Researcher: The target is the OCT domain of the GTPase Obg from Mycolicibacterium paratuberculosis: PVPVDDSGFRVEPDPRQPGAFVVSGARPERWVRQTNFDNDEAVGYLADRLARLGVEEELLRLGARPGCAVTIGDMTFDWEP

The starting binder is a nanobody, numbered sequentially along its chain: EVQVVESGGGLVQPGGSLRLSCAASGFPPDSWMVFLGWYRQAPGNQHERVAIIVYFISLPYPDSVKGRFTISRDNAKNTGYLQMNSLKSEDTAVYYCAARVYSDDPPRYWGQGTQVTVSS

Modeller: All structures and changes in binding here are predictions, not measurements.

Researcher: What does I57M/R108V do to the nanobody?

Modeller: I57 in CDR2 rests against target V43, L46, A47 and F77, while R108 in CDR3 forms a salt bridge with target D40. The mutant is a far poorer predicted binder than the starting design, which remains the baseline. No reliable pose emerges. Valine cannot make that salt bridge, but either mutation could be responsible.

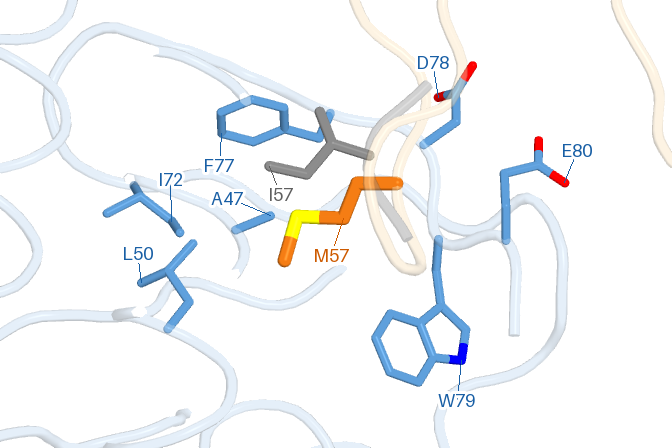
I57M, with the old side chain gray, the new one orange, and target residues including A47, L50 and F77 blue. Only one of the repeated predictions is pictured each time, with dashes for its possible hydrogen bonds; the discussion ignores those that don't recur across predictions.

Researcher: And F35Y/F56S?

Modeller: F35 in CDR1 touches target D40. F56 in CDR2 lies against target A47, L50, A51, E56, F77 and W79, and bonds backbone to backbone with E80. Predicted binding is about unchanged, so neither mutation is kept. Y35 hydrogen-bonds to the target backbone at D40, E41 and G44, while S56 keeps the backbone bond and adds a hydrogen bond to target E56. Polar gains may offset lost packing.

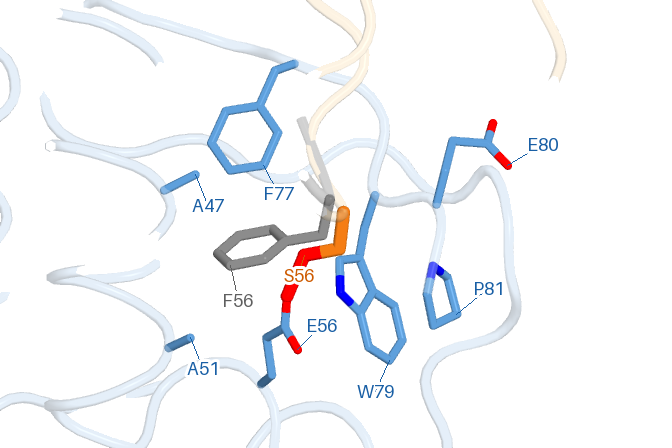
F56S near target E56, F77 and W79.

Researcher: What about R108H, at the arginine paired with target D40?

Modeller: It is a poorer predicted binder. H108 finds no lasting contact, and binder R49 loses its salt bridge to target D38, although binder Y39 gains contact with D40. Histidine, shorter and mostly neutral, probably cannot replace the charge pairing.

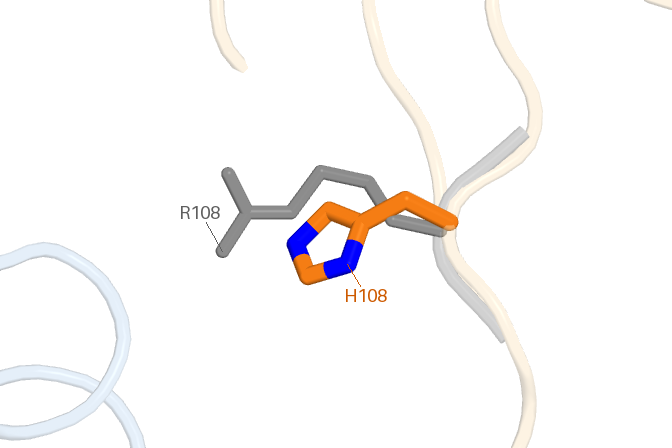
R108H, with the old binder overlaid on the new pose and no target residue close enough to draw.

Researcher: How does F56G/I57M fare?

Modeller: Both original CDR2 side chains cover the hydrophobic patch around target A47 and F77. Replacing them gives a much poorer predicted binder, with no dependable placement. Glycine removes the ring and loosens the backbone, a plausible cause that this pair cannot isolate.

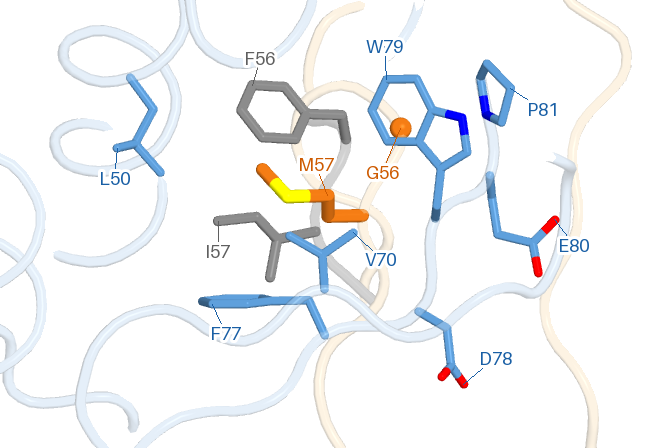
F56G/I57M beside target L50, F77 and W79.

Researcher: What happens with F35K/V54W?

Modeller: F35 meets target D40, and V54 in CDR2 meets target V43. This is a far poorer predicted binder, and its position on the target is unresolved. Tryptophan may crowd the target helix, or lysine may be a poor substitute for the ring.

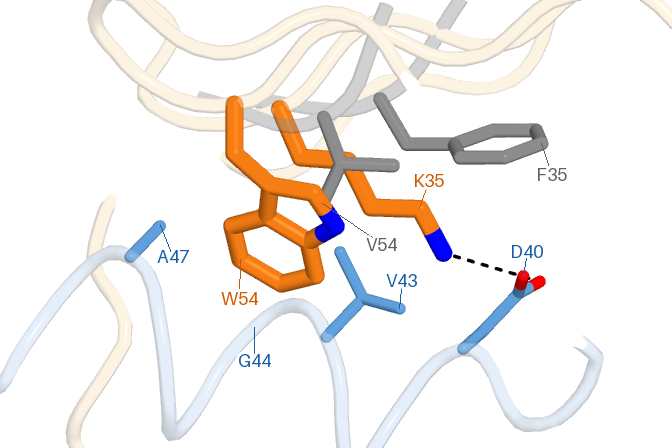
F35K/V54W with target D40, V43, G44 and A47.

Researcher: And R108Y?

Modeller: Exchanging the arginine that pairs with target D40 probably makes a poorer predicted binder. Y108 hydrogen-bonds to D40, but binder R100 loses its salt bridge to target E41. As with histidine, the missing positive charge may matter.

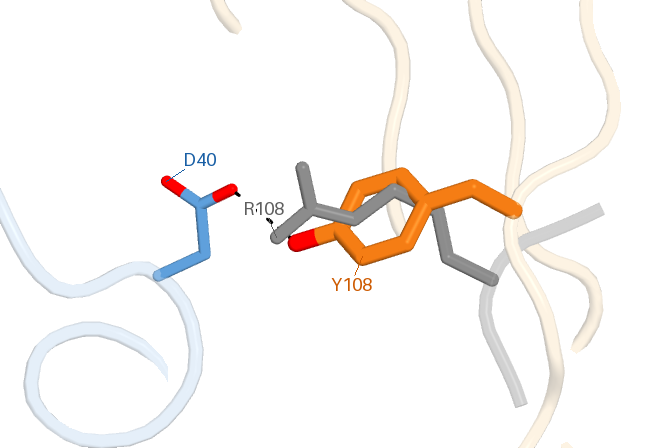
R108Y next to target D40.

Researcher: What does I57V do?

Modeller: It shortens the side chain lying on target V43, L46, A47 and F77. The result is a much poorer predicted binder, without a trustworthy pose. Only a methylene group is lost, suggesting that this position needs reach into the hydrophobic patch.

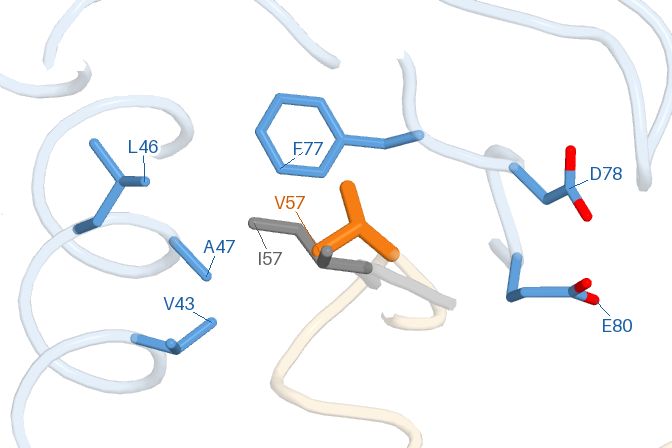
I57V among target V43, L46, A47 and F77.

Researcher: How about F56Y/L59A?

Modeller: F56 sits between the target's helix and strand, by A51 and W79, and L59 in CDR2 touches target F37 and V43. The pair yields a poorer predicted binder. Y56 hydrogen-bonds to the target backbone at A47 and A51 but leaves L50 and F77, while A59 retains only target F37. Either loss of hydrophobic contact could account for it.

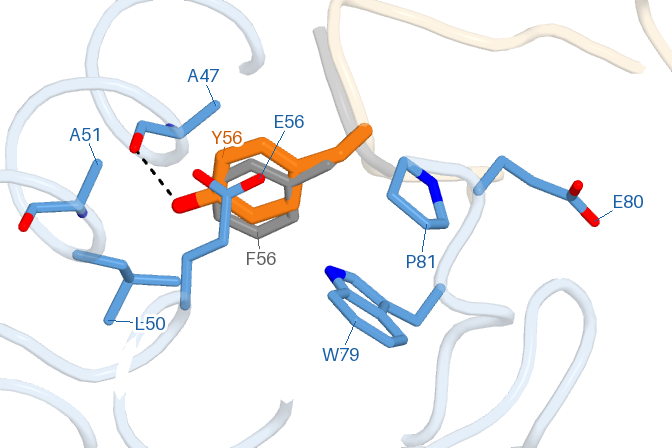
F56Y near target A47, L50, A51 and W79.

Researcher: What comes of I57M/S103G?

Modeller: I57 contacts target V43, L46, A47 and F77, whereas S103 in CDR3 has no regular partner. This mutant is a better predicted binder and becomes the baseline. M57 touches target A47 and F77, and G103 remains unengaged. Binder Y39 hydrogen-bonds to target D40, and framework R49 moves its salt bridge from target D38 to D40. Methionine is evidently tolerated here, but neither mutation can be credited separately.

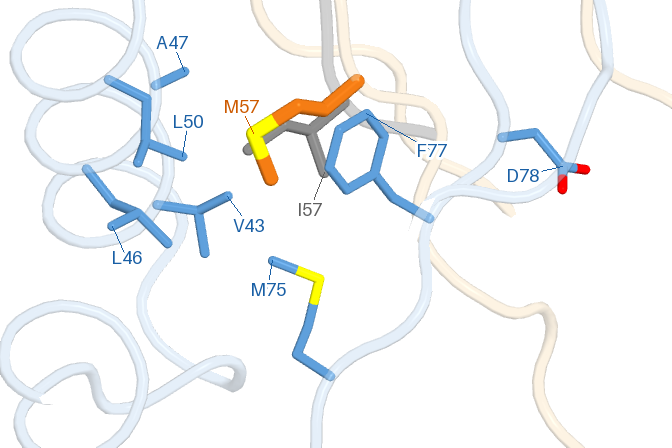
I57M surrounded by target V43, A47, M75 and F77.

Researcher: From that baseline, what does S58A do?

Modeller: S58 in CDR2 lies against target D78, their backbones hydrogen-bonded. The mutant is neither a better nor a poorer predicted binder, so serine stays. Alanine preserves those contacts, suggesting that the hydroxyl contributes little.

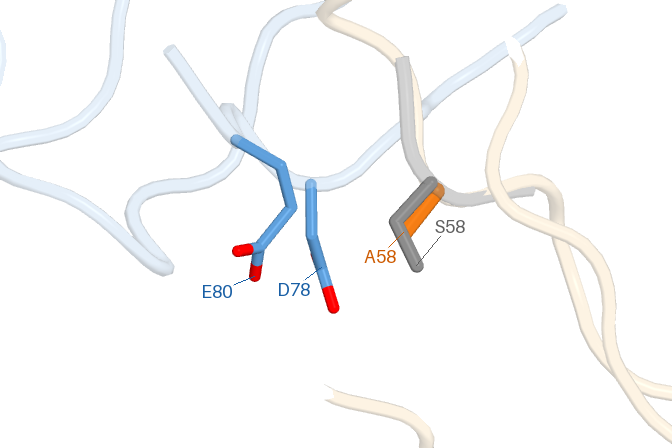
S58A beside target D78 and E80.

Researcher: And F35N/I53Y?

Modeller: F35 rests on target D40, and I53 in CDR2 on target E80. Together the mutations make a far poorer predicted binder. The nanobody shifts, with N35 touching target G44 and Y53 bonding to the backbone of target E80. Binder F56 loses target L50, A51 and F77, which probably outweighs the new bond.

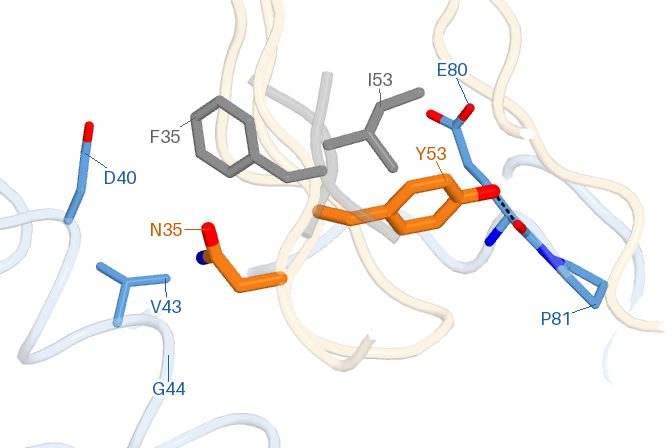
F35N/I53Y with target D40, G44 and E80.

Researcher: What about F35N/I53N?

Modeller: The same contacts with target D40 and E80 are at stake, and this too is a much poorer predicted binder. In the displaced pose, N35 meets target G44, N53 only grazes target V43, and binder F56 loses target L50 and A51. The shared F35N is a suspect, though position 53 changes in both mutants.

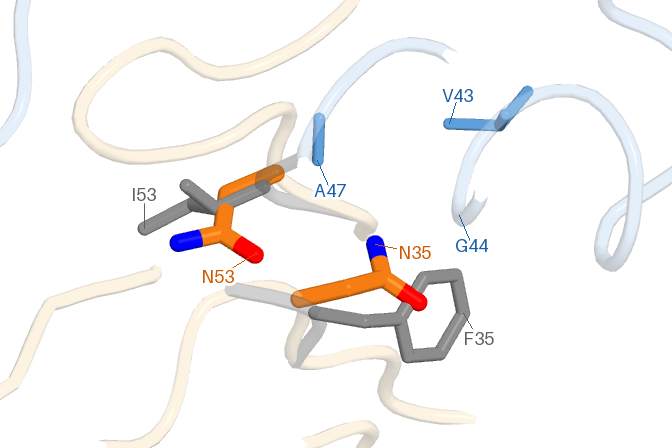
F35N/I53N near target V43, G44 and A47, with the old binder overlaid on the new pose.

Researcher: What does F56S do alone?

Modeller: In this baseline, the ring contacts target L50, A51, E56, F77 and W79. Without it, the nanobody is a far poorer predicted binder. S56 hydrogen-bonds to target E56 and keeps contact with W79 and the E80 backbone, but lacks the rest. Polar bonds apparently do not repay the lost packing here.

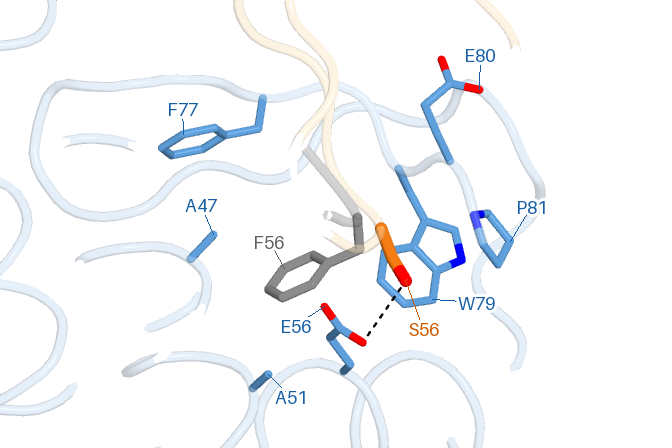
F56S with target A51, E56, F77 and W79.

Researcher: How does S58K fare?

Modeller: Serine pairs with the target strand at D78. Lysine gives a better predicted binder and is carried forward. It keeps the backbone bond and adds packing and a salt bridge with target E80. Since alanine made little difference, reaching that acidic side chain is the likely benefit.

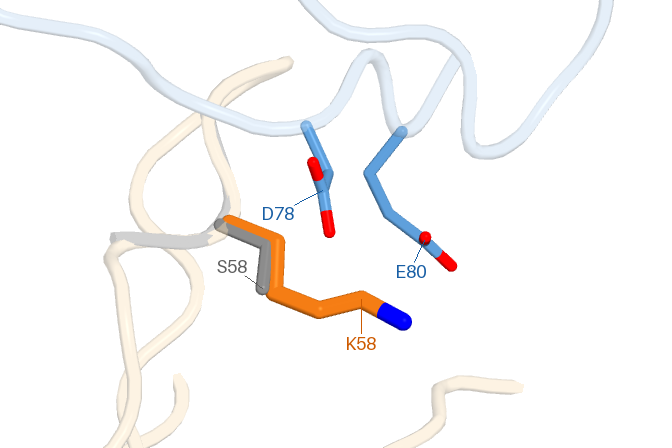
S58K alongside target D78 and E80.

Researcher: And W32R/Y102V?

Modeller: Neither W32 in CDR1 nor Y102 in CDR3 touches the target consistently. The mutant is a slightly better predicted binder, and both mutations join the baseline. The new residues also lack stable contacts. Binder V54 picks up target A47, but the contacts offer no clear explanation.

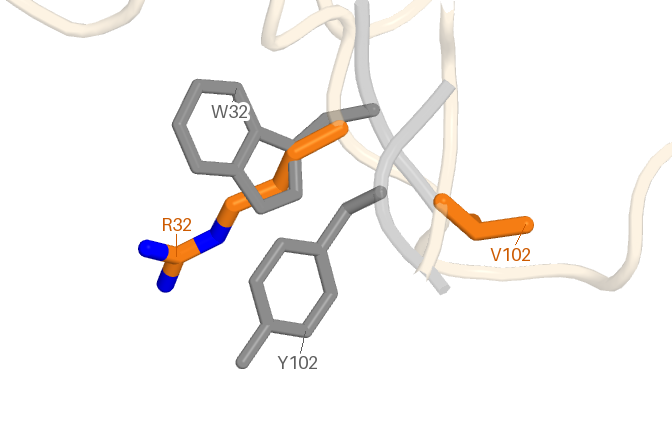
W32R/Y102V, with no target residue near enough to draw.

Researcher: What happens with K58W/P60T?

Modeller: K58 engages target D78 and E80, while P60 in CDR2 just brushes target T76. A far poorer predicted binder results, with no convincing pose. Losing the salt bridge, adding bulk or removing proline's rigidity could each contribute.

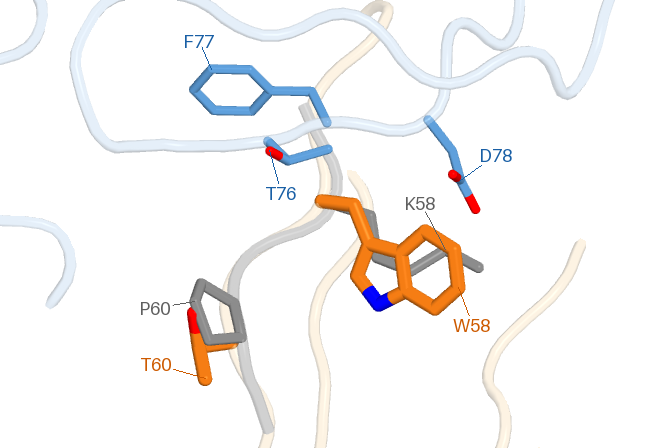
K58W/P60T by target T76, F77 and D78, with the old binder superimposed on the new pose.

Researcher: How about F35K/P60Y?

Modeller: F35 leans on target D40, and P60 skims target T76. This is a much poorer predicted binder whose placement is uncertain. Both mutants containing F35K fare badly despite the nearby acid, hinting that charge cannot replace the ring, but each carries another mutation.

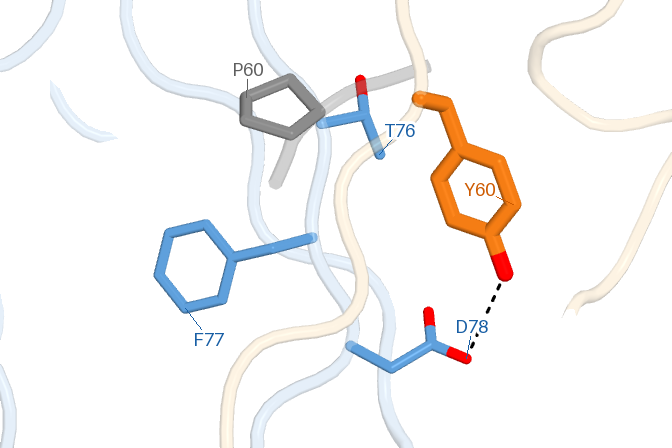
P60Y near target T76, F77 and D78, with the old binder overlaid on the new pose.

Researcher: What does F56S/K58V do?

Modeller: F56 covers the patch around target F77 and W79, and K58 forms the salt bridge with target E80. The mutant is a comparable predicted binder, so the baseline stands. S56 hydrogen-bonds to target E56, V58 keeps the backbone bond to target D78, and binder R73 gains a bond to the backbone of target P81. Valine's preference for strands might help, but the contacts do not explain why losing both ring and charge is tolerated.

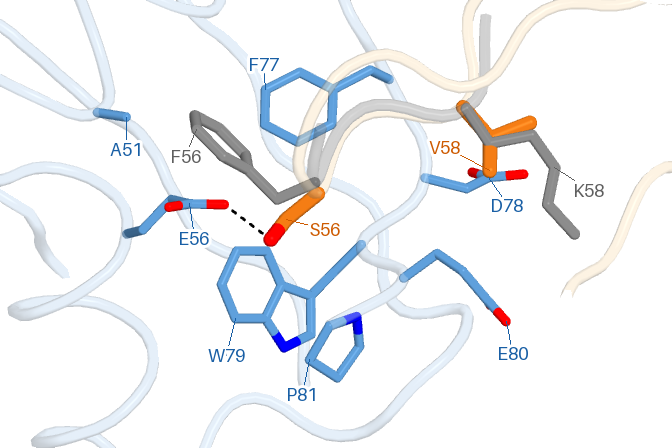
F56S/K58V with target E56, D78, W79 and E80.

Researcher: And F35N/K58F?

Modeller: F35 contacts target D40, while K58 contacts target D78 and E80. The combination is a far poorer predicted binder and cannot be placed reliably. Loss of the ring at 35 or the switch from charge to bulk at 58 may be responsible.

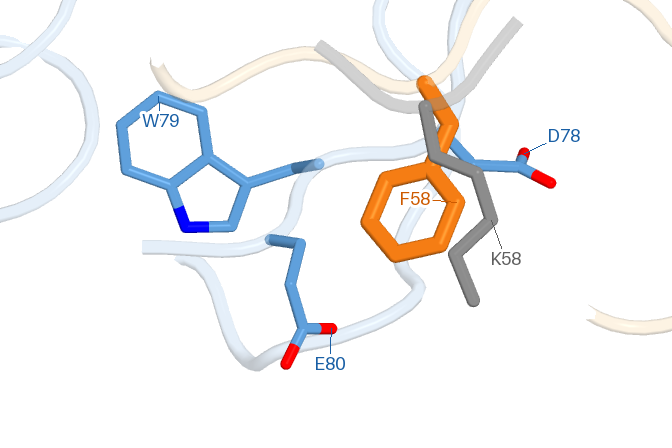
K58F beside target D78, W79 and E80.

Researcher: Which design is best overall?

Modeller: The one carrying W32R/I57M/S58K/Y102V/S103G, a far better predicted binder than the start, with a confidently modelled interface. Its sequence is: EVQVVESGGGLVQPGGSLRLSCAASGFPPDSRMVFLGWYRQAPGNQHERVAIIVYFMKLPYPDSVKGRFTISRDNAKNTGYLQMNSLKSEDTAVYYCAARVVGDDPPRYWGQGTQVTVSS

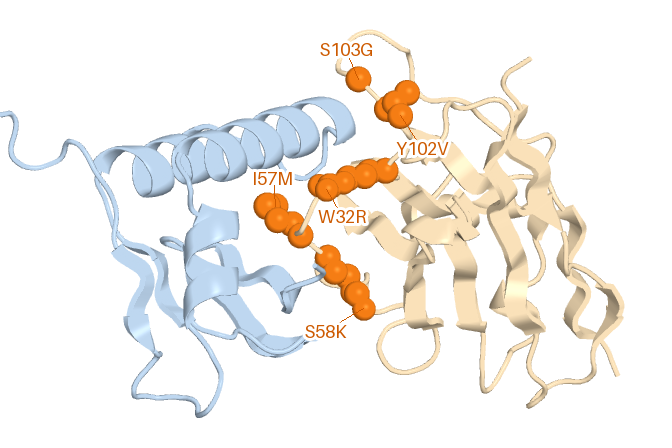
The final complex, with the target pale blue, the binder pale orange and side chains that differ from the start as orange spheres.

Researcher: What does this target want from a binder?

Modeller: The predictions favor a CDR2 that pairs its backbone with the target, binder 58 with D78 and binder 56 with E80, while binder V54, Y55, F56, M57 and L59 cover the adjoining helix and strand. Phenylalanine is the safest choice at 56, since serine holds level only alongside other mutations. Position 57 suits a hydrophobic side chain with reach, isoleucine or, in the right company, methionine. Lysine at 58 adds a charge pair with target E80.

Around the target's acidic D40 and E41, the predictions favor binder arginines at 49, 100 and 108, a hydrogen bond from Y39 and, tentatively, an aromatic ring at 35. They argue against valine at 57 and against removing the charge at 108. Lysine or asparagine at 35, bulky aromatics at 54 or 58, and replacements for I53, L59 or P60 also look risky, though that evidence comes only from paired mutations.